Client: The target is the UPF0102 protein DFJ65_1685 from Dermacoccaceae.

Target sequence: MDEEMTRHRRSLGAQGEEIAADYLRSLDWSLLERNWRCNEGELDMIAYDCETGAVVAVEVKTRNTAHFGRPVEHVGQDKIDRVHRLVRRWLYEQGLFAREVRVDLIGIVLVDDAVVDLEHLRDIA

Starting binder: SEIIREIEKAAFKLADIAGSKEIKEKVEREIKKNPGEDGIKALIRFMIDLVRDIRRENPGVDRAEVQRIKDEVMDAAKQNGFSLADLIELAED

The two are predicted to dock like this:
């Protein structure tokens, strides 16, 4: 795979994360963290849902075609469990108390730079 | 200071979004009322309230853009020594 195609794939993921960020902002959520990393993994976004008082880890899956099902269909429980552990580690490092901690998933289908589908699954335990 | 500069930038952007020069004047008055580092918490509270007021008074406004401007102010406050706990508490009021 050449450098141009590799750059395009990275741009797709970054594009999807920006779309997800603006979607969450349209819900009046505050984005507390983006692309947080530690020695155990990384989180795409951490947001604050002021309606529930929840701190929400938001994972973003972006695809450029719907041929292989919805972007959200292939998230396993091991990934969800890891995201829960990571957001609690982040809370500890920030010295924050959260009334509720959630993991949400946003699936985005982009075709020719247009959003064809956006799905927000809340509280994927 | 850096955070005052970011608040002034936010005021210009919010005035454009709402189509109201009055917003810039409100922010400038608030900056004068809260001089120096001791007044920064009050200014952040004012900006959070201003964003809420703009959303309420302008139902057609691009909510994501208004929230993005608010996030920029919160980021600047965080870089200027405010903890996330402080910022969440201010946002909830």
């Amino acid at each position: 795979m050449d450098e141009e195609m590799t750059r395009h794939r990275r741009s797709l993921g970054a594009q999807g994360e920006e779309i997800a960020a603006d979607y969450l902002r349209s819900l009046d959520w505050s984005l507390l963290e983006r692309n947080w990393r530690c020695n155990e993994g990384e989180l795409d976004m951490i947001a604050y849902d002021c309606e529930t008082g929840a701190v929400v880890a938001v994972e973003v899956k972006t695809r450029n075609t719907a041929h292989f099902g919805r972007p959200v269909e292939h998230v396993g429980q091991d990934k969800i469990d890891r995201v829960h552990r990571l957001v609690r580690r982040w809370l500890y490092e920030q010295g924050l108390f959260a009334r509720e901690v959630r993991v949400d998933l946003i699936g985005i289908v982009l075709v020719d730079d247009a959003v064809v589908d956006l799905e927000h699954l809340r509280d994927i335990a | 200071s850096e955070i005052i500069r970011e608040i002034e930038k936010a005021a210009f952007k919010l005035a454009d979004i709402a189509g109201s020069k009055e917003i810039k004047e409100k922010v400038e008055r608030e900056i004068k009322k809260n001089p120096g580092e001791d007044g920064i918490k009050a200014l952040i509270r004012f900006m959070i309230d201003l964003v809420r007021d703009i959303r309420r008074e302008n139902p057609g406004v691009d909510r994501a853009e208004v929230q993005r401007i608010k996030d920029e102010v919160m980021d600047a406050a965080k870089q200027n020594g405010f903890s996330l706990a402080d910022l969440i508490e201010l946002a909830e009021d």

Consultant: All structures and binding effects here are computed, not measured.

Client: What is the expected outcome of p.Arg68Val in the binder?

Consultant: Binding is likely impaired relative to the starting design, our template. Arg68, in binder helix 4, forms a salt bridge with target Asp22 and lies against target Arg25 despite their like charges. Valine cannot supply that bridge, and the variant has no reliable predicted placement.

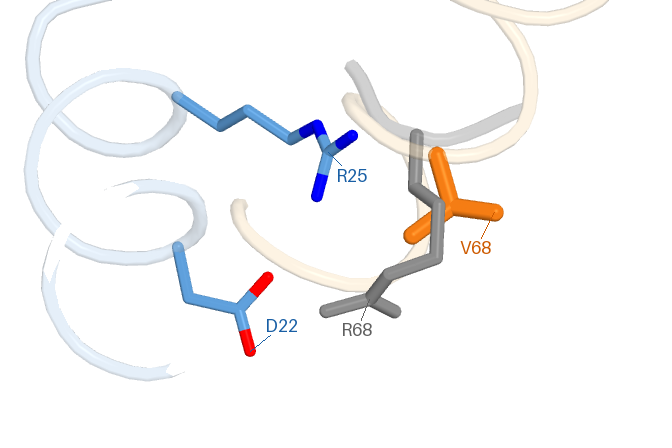
p.Arg68Val overlaid on the template's pose near Asp22 and Arg25, with the old side chain gray, the new orange and target residues blue. Throughout, dashed lines are the polar contacts of just the one model drawn; the description keeps to bonds found in a majority of the models.

Client: Would p.Ala64Trp bind better or worse than the template?

Consultant: Worse, the prediction says. Ala64 in helix 4 nestles against Asp22 and Ser26 on a target helix. No dependable binding mode emerges with tryptophan, which may be too bulky there.

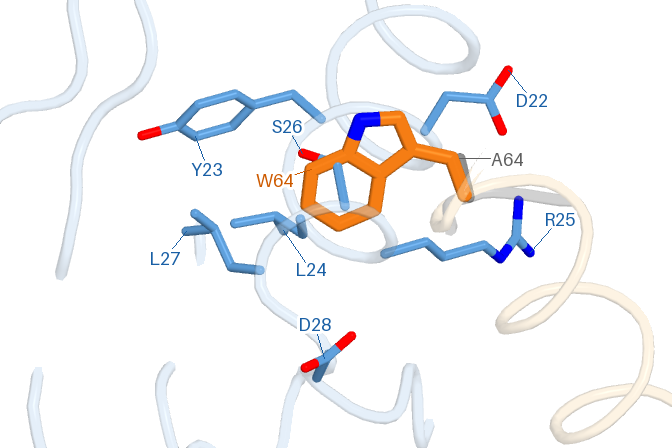
p.Ala64Trp overlaid on the template's pose, beside target residues Asp22 through Asp28.

Client: Is binding diminished in the p.Gln67Arg variant?

Consultant: Yes, it is predicted to be. Gln67, also in helix 4, rests on target Arg25 and hydrogen-bonds to the backbone of target Trp29. Arginine brings extra length and a positive charge near Arg25, which may be why its docking is uncertain.

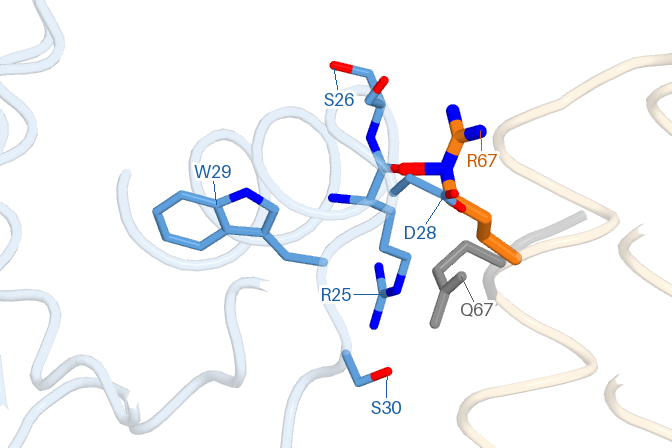
p.Gln67Arg with target Arg25, Ser26, Asp28, Trp29 and Ser30.

Client: Does p.Ala64Gly impair binding?

Consultant: Yes, modelled binding is impaired, with no convincing pose. Glycine removes the methyl group that meets target Asp22 and Ser26, and tends to loosen helices. Together with the tryptophan result, this suggests a snug fit for alanine.

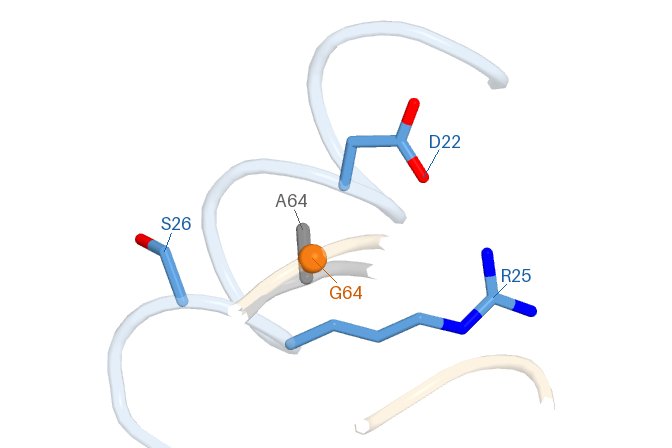
p.Ala64Gly overlaid on the template's pose, near target Asp22, Arg25 and Ser26.

Client: How would you characterise p.Lys70Arg?

Consultant: Impaired binding is expected. Lys70 in helix 4 only grazes target Ser30, and arginine keeps its charge, yet the variant cannot be placed with confidence. The contacts do not explain this.

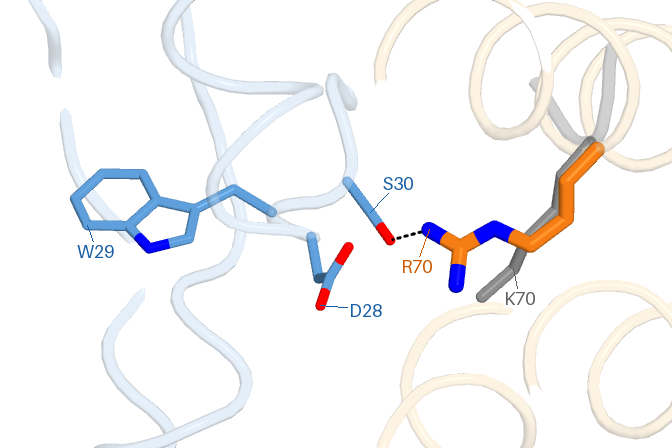
p.Lys70Arg with target Asp28, Trp29 and Ser30.

Client: What is expected of p.Gln67Phe?

Consultant: It is likely to bind less well than the template, and its position on the target is unresolved. A phenyl ring cannot replace glutamine's hydrogen bond to the target's Trp29 backbone, and may crowd that loop.

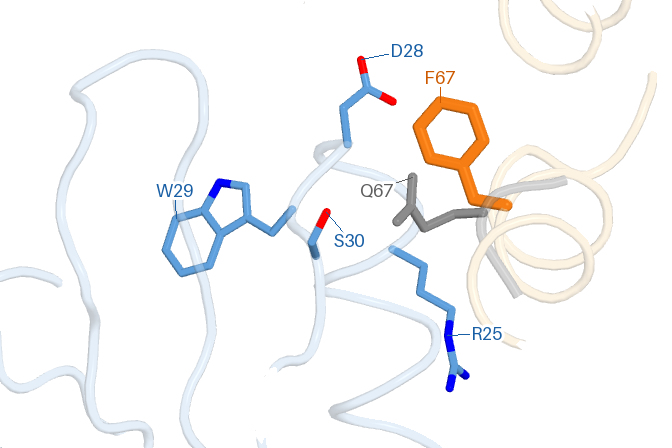
p.Gln67Phe with target Arg25, Asp28, Trp29 and Ser30.

Client: Would p.Leu84Val bind better or worse?

Consultant: Better, by prediction, so it becomes the template. In binder helix 5, valine keeps leucine's contacts with target Trp90, Gln94 and Leu96. Elsewhere, binder Lys78 and Glu92 gain salt bridges to target Glu33 and Arg99, respectively, and binder Ala91 meets target Tyr48, while binder Ile88 leaves target Leu96. The smaller hydrophobic side chain may let the helix settle more favorably.

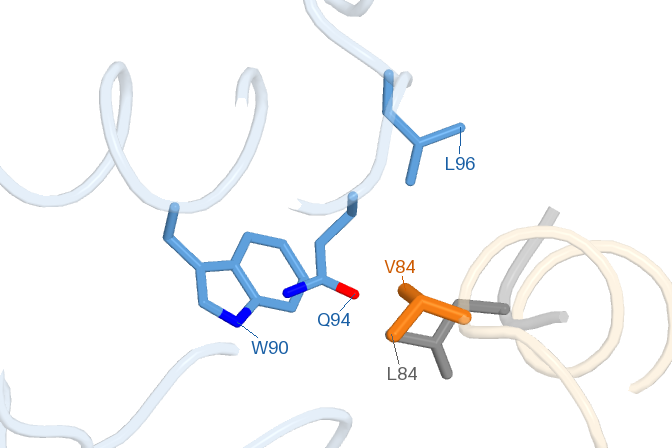
p.Leu84Val with target Trp90, Gln94 and Leu96.

Client: Is binding diminished with p.Leu87Ile?

Consultant: Yes, computed binding is diminished. At this helix 5 position, both leucine and isoleucine merely brush target Leu32, so the contacts offer no explanation.

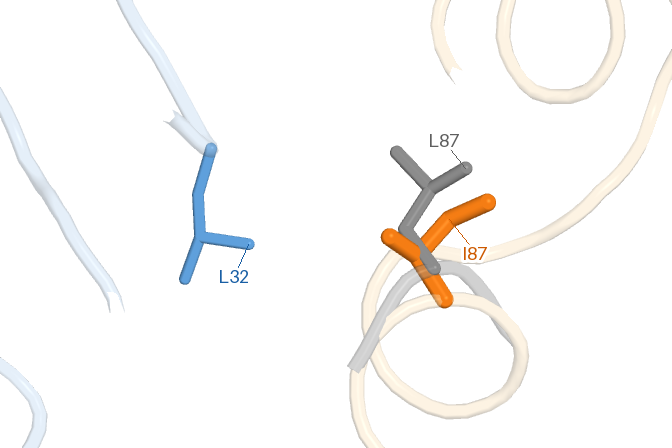
p.Leu87Ile beside target Leu32.

Client: Does p.Ala91Asn impair binding?

Consultant: Yes, severely in the prediction. Ala91 in helix 5 sits against Tyr48 on a target strand, whereas the asparagine variant finds no trustworthy pose. A polar amide is plausibly a poor partner for that aromatic surface.

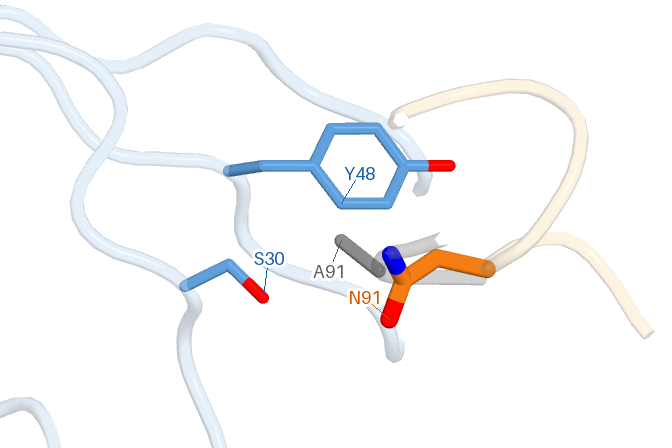
p.Ala91Asn with target Ser30 and Tyr48.

Client: How does p.Asp71Glu fare?

Consultant: Weaker binding is predicted. Glutamate keeps this helix 4 position's salt bridge to target Arg25 and adds packing against Arg25 and Leu31. Binder Val84 and Ile88 also gain hydrophobic contacts. However, binder Ala64, Gln67 and Lys78 lose their links to target Ser26, Ser30 and Glu33, respectively, so the longer side chain may displace the helix.

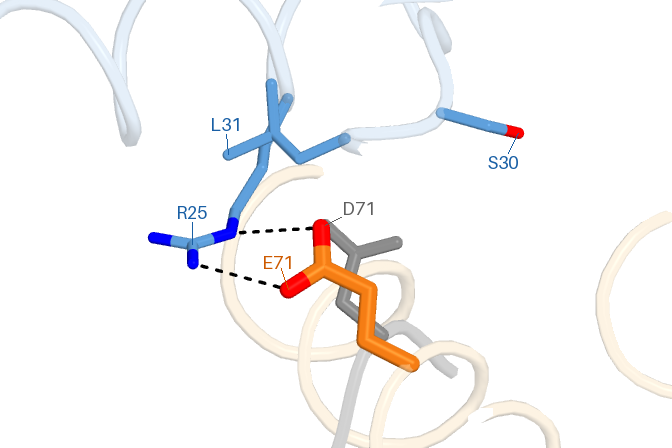
p.Asp71Glu with target Arg25, Ser30 and Leu31.

Client: What is the expected outcome of p.Gln67Ile?

Consultant: Binding is likely impaired. In the current template, Gln67 touches target Arg25, Asp28 and Trp29, and hydrogen-bonds to Ser30 and the Trp29 backbone. Isoleucine retains only the Arg25 contact, and binder Val84 loses target Leu96. A new hydrogen bond from binder Lys70 to target Ser30 apparently cannot compensate.

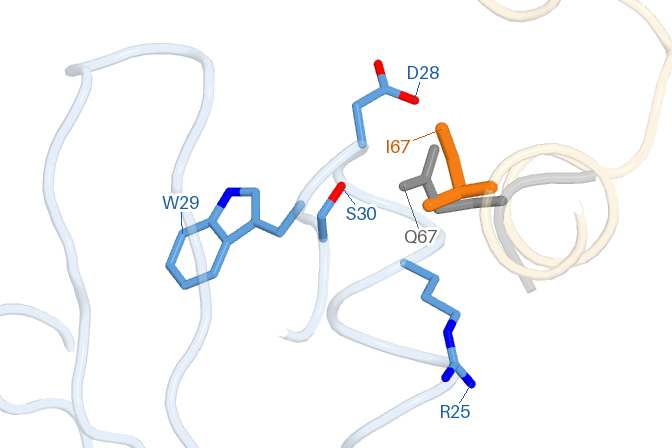
p.Gln67Ile with target Arg25, Asp28, Trp29 and Ser30.

Client: Would p.Gln67Leu be better or worse?

Consultant: Far worse, as modelled, with no credible docking. Leucine is close to glutamine in size but cannot make its hydrogen bonds to target Trp29 and Ser30, which suggests that polarity matters here.

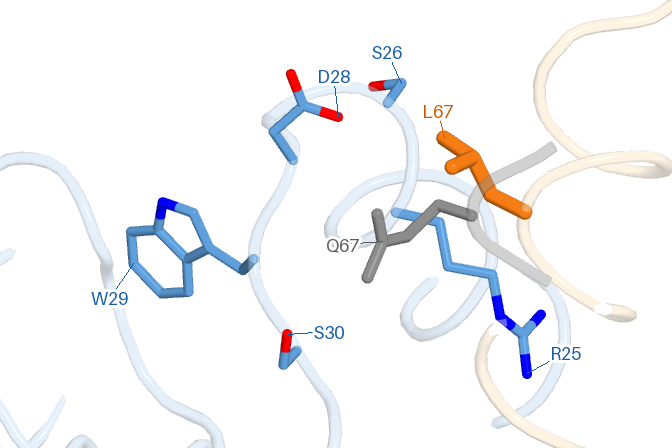
p.Gln67Leu with target Arg25, Ser26, Asp28, Trp29 and Ser30.

Client: Is binding diminished in the p.Ala91Leu variant?

Consultant: No, it is predicted to be greatly enhanced, and this becomes the template, retaining Val84. Leucine keeps alanine's contact with target Tyr48 and also reaches Ser30, probably filling space with the nonpolar surface that asparagine lacks.

Other contacts shift too. Binder Ala64 regains target Asp22, binder Lys70 hydrogen-bonds to target Ser30, and binder Gln67 trades its Ser30 bond for one to the target's Asp28 backbone. Binder Val84 loses target Leu96, and binder Glu92 its hydrogen bond to target Tyr48.

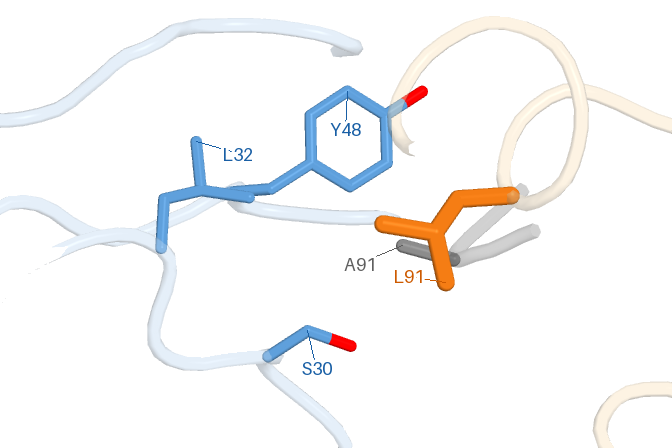
p.Ala91Leu with target Ser30, Leu32 and Tyr48.

Client: Does p.Arg63His impair binding?

Consultant: No, predicted binding stays about the same, and the template keeps Arg63. This helix 4 arginine forms a salt bridge with target Asp28. Histidine hydrogen-bonds to Asp28 instead and leans on target Ser26, although binder Lys78 loses its bridge to target Glu33. Either polar partner seems to serve.

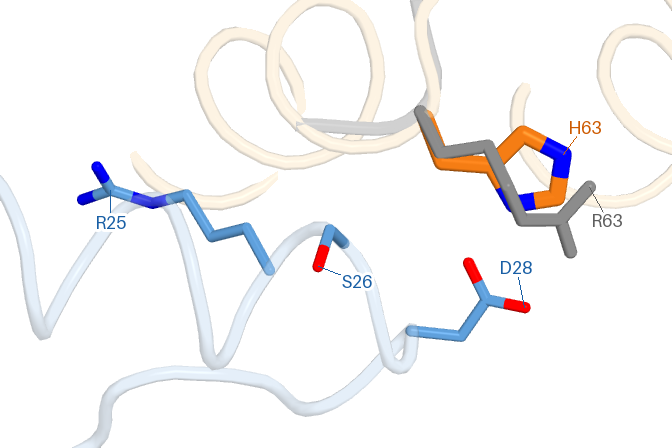
p.Arg63His with target Arg25, Ser26 and Asp28.

Client: How would you characterise p.Arg55Phe?

Consultant: Much weaker binding is expected. Arg55 reaches from binder helix 3 to pack against target Asp28 and form a salt bridge, while phenylalanine hardly makes contact. Binder Gln67 also loses its hydrogen bonds to the backbone of target Asp28 and Trp29, so Arg55 may help hold the binder against this loop.

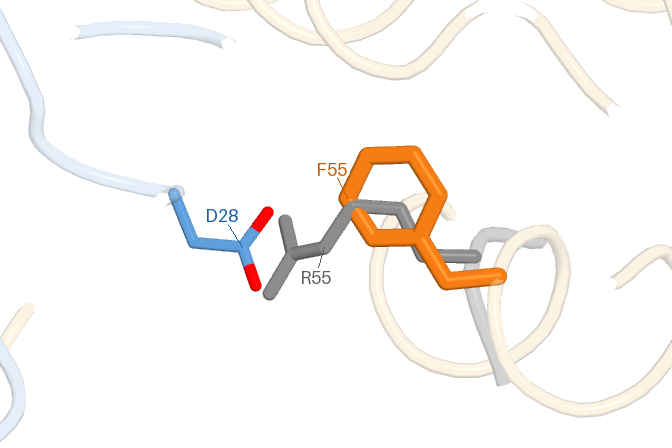
p.Arg55Phe beside target Asp28.

Client: What is expected of p.Gln67Asn?

Consultant: Binding is likely improved, and the mutation joins the template. Asparagine still rests on target Arg25, but exchanges glutamine's hydrogen bonds to the Asp28 and Trp29 backbone for bonds to the Arg25 backbone and to Asp28. Binder Met74 also gains contact with target Ser30. A compact amide seems to suit this site better than long charged or hydrophobic side chains.

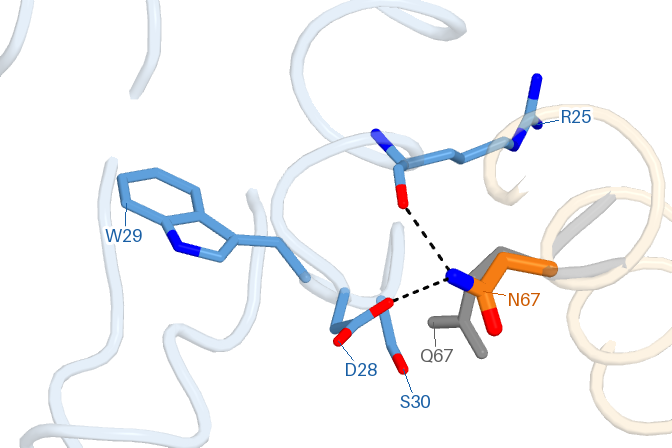
p.Gln67Asn with target Arg25, Asp28, Trp29 and Ser30.

Client: Would p.Glu92Ala bind better or worse?

Consultant: Neither; the prediction is about the same, so Glu92 stays. Alanine gives up the salt bridge from helix 5 to target Arg99 and only skims target Tyr48. That bridge seems to contribute little.

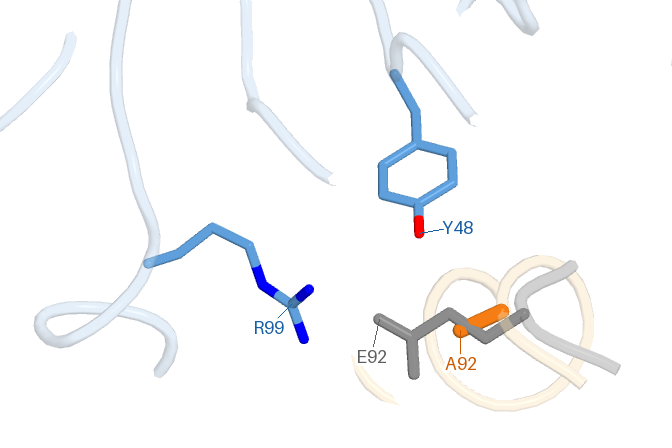
p.Glu92Ala with target Tyr48 and Arg99.

Client: Which design is best overall?

Consultant: The one combining p.Leu84Val, p.Ala91Leu and p.Gln67Asn. It is predicted to bind far better than the starting design, with a confidently modelled interface.

Final binder: SEIIREIEKAAFKLADIAGSKEIKEKVEREIKKNPGEDGIKALIRFMIDLVRDIRRENPGVDRAEVNRIKDEVMDAAKQNGFSVADLIELLED

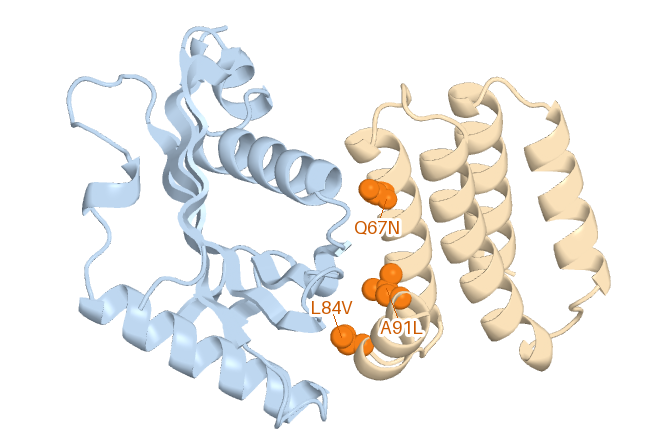
The final complex, target pale blue and binder pale orange, with side chains that differ from the start as orange spheres.

Client: What does this target want from a binder?

Consultant: The predictions favor a polar patch paired with a hydrophobic one. On the polar side, they favor binder Arg55 against target Asp28, Arg68 against target Asp22, and the short Asp71 against target Arg25. Binder position 67 does best with a small hydrogen-bonding amide, 64 with alanine, and 63 accepts arginine or histidine.

On the hydrophobic side, they favor a compact valine at binder position 84, against target Leu32, Trp90 and Gln94, and leucine at 91, against target Ser30 and Tyr48. Binder Ile88 lies on target Leu32 and Tyr48, though it is untested, and the charge at binder position 92 looks dispensable.

They disfavor hydrophobic replacements at binder positions 55, 67 and 68, arginine at 67, tryptophan or glycine at 64, and asparagine at 91. Even the conservative swaps at 70, 71 and 87 are predicted to weaken binding.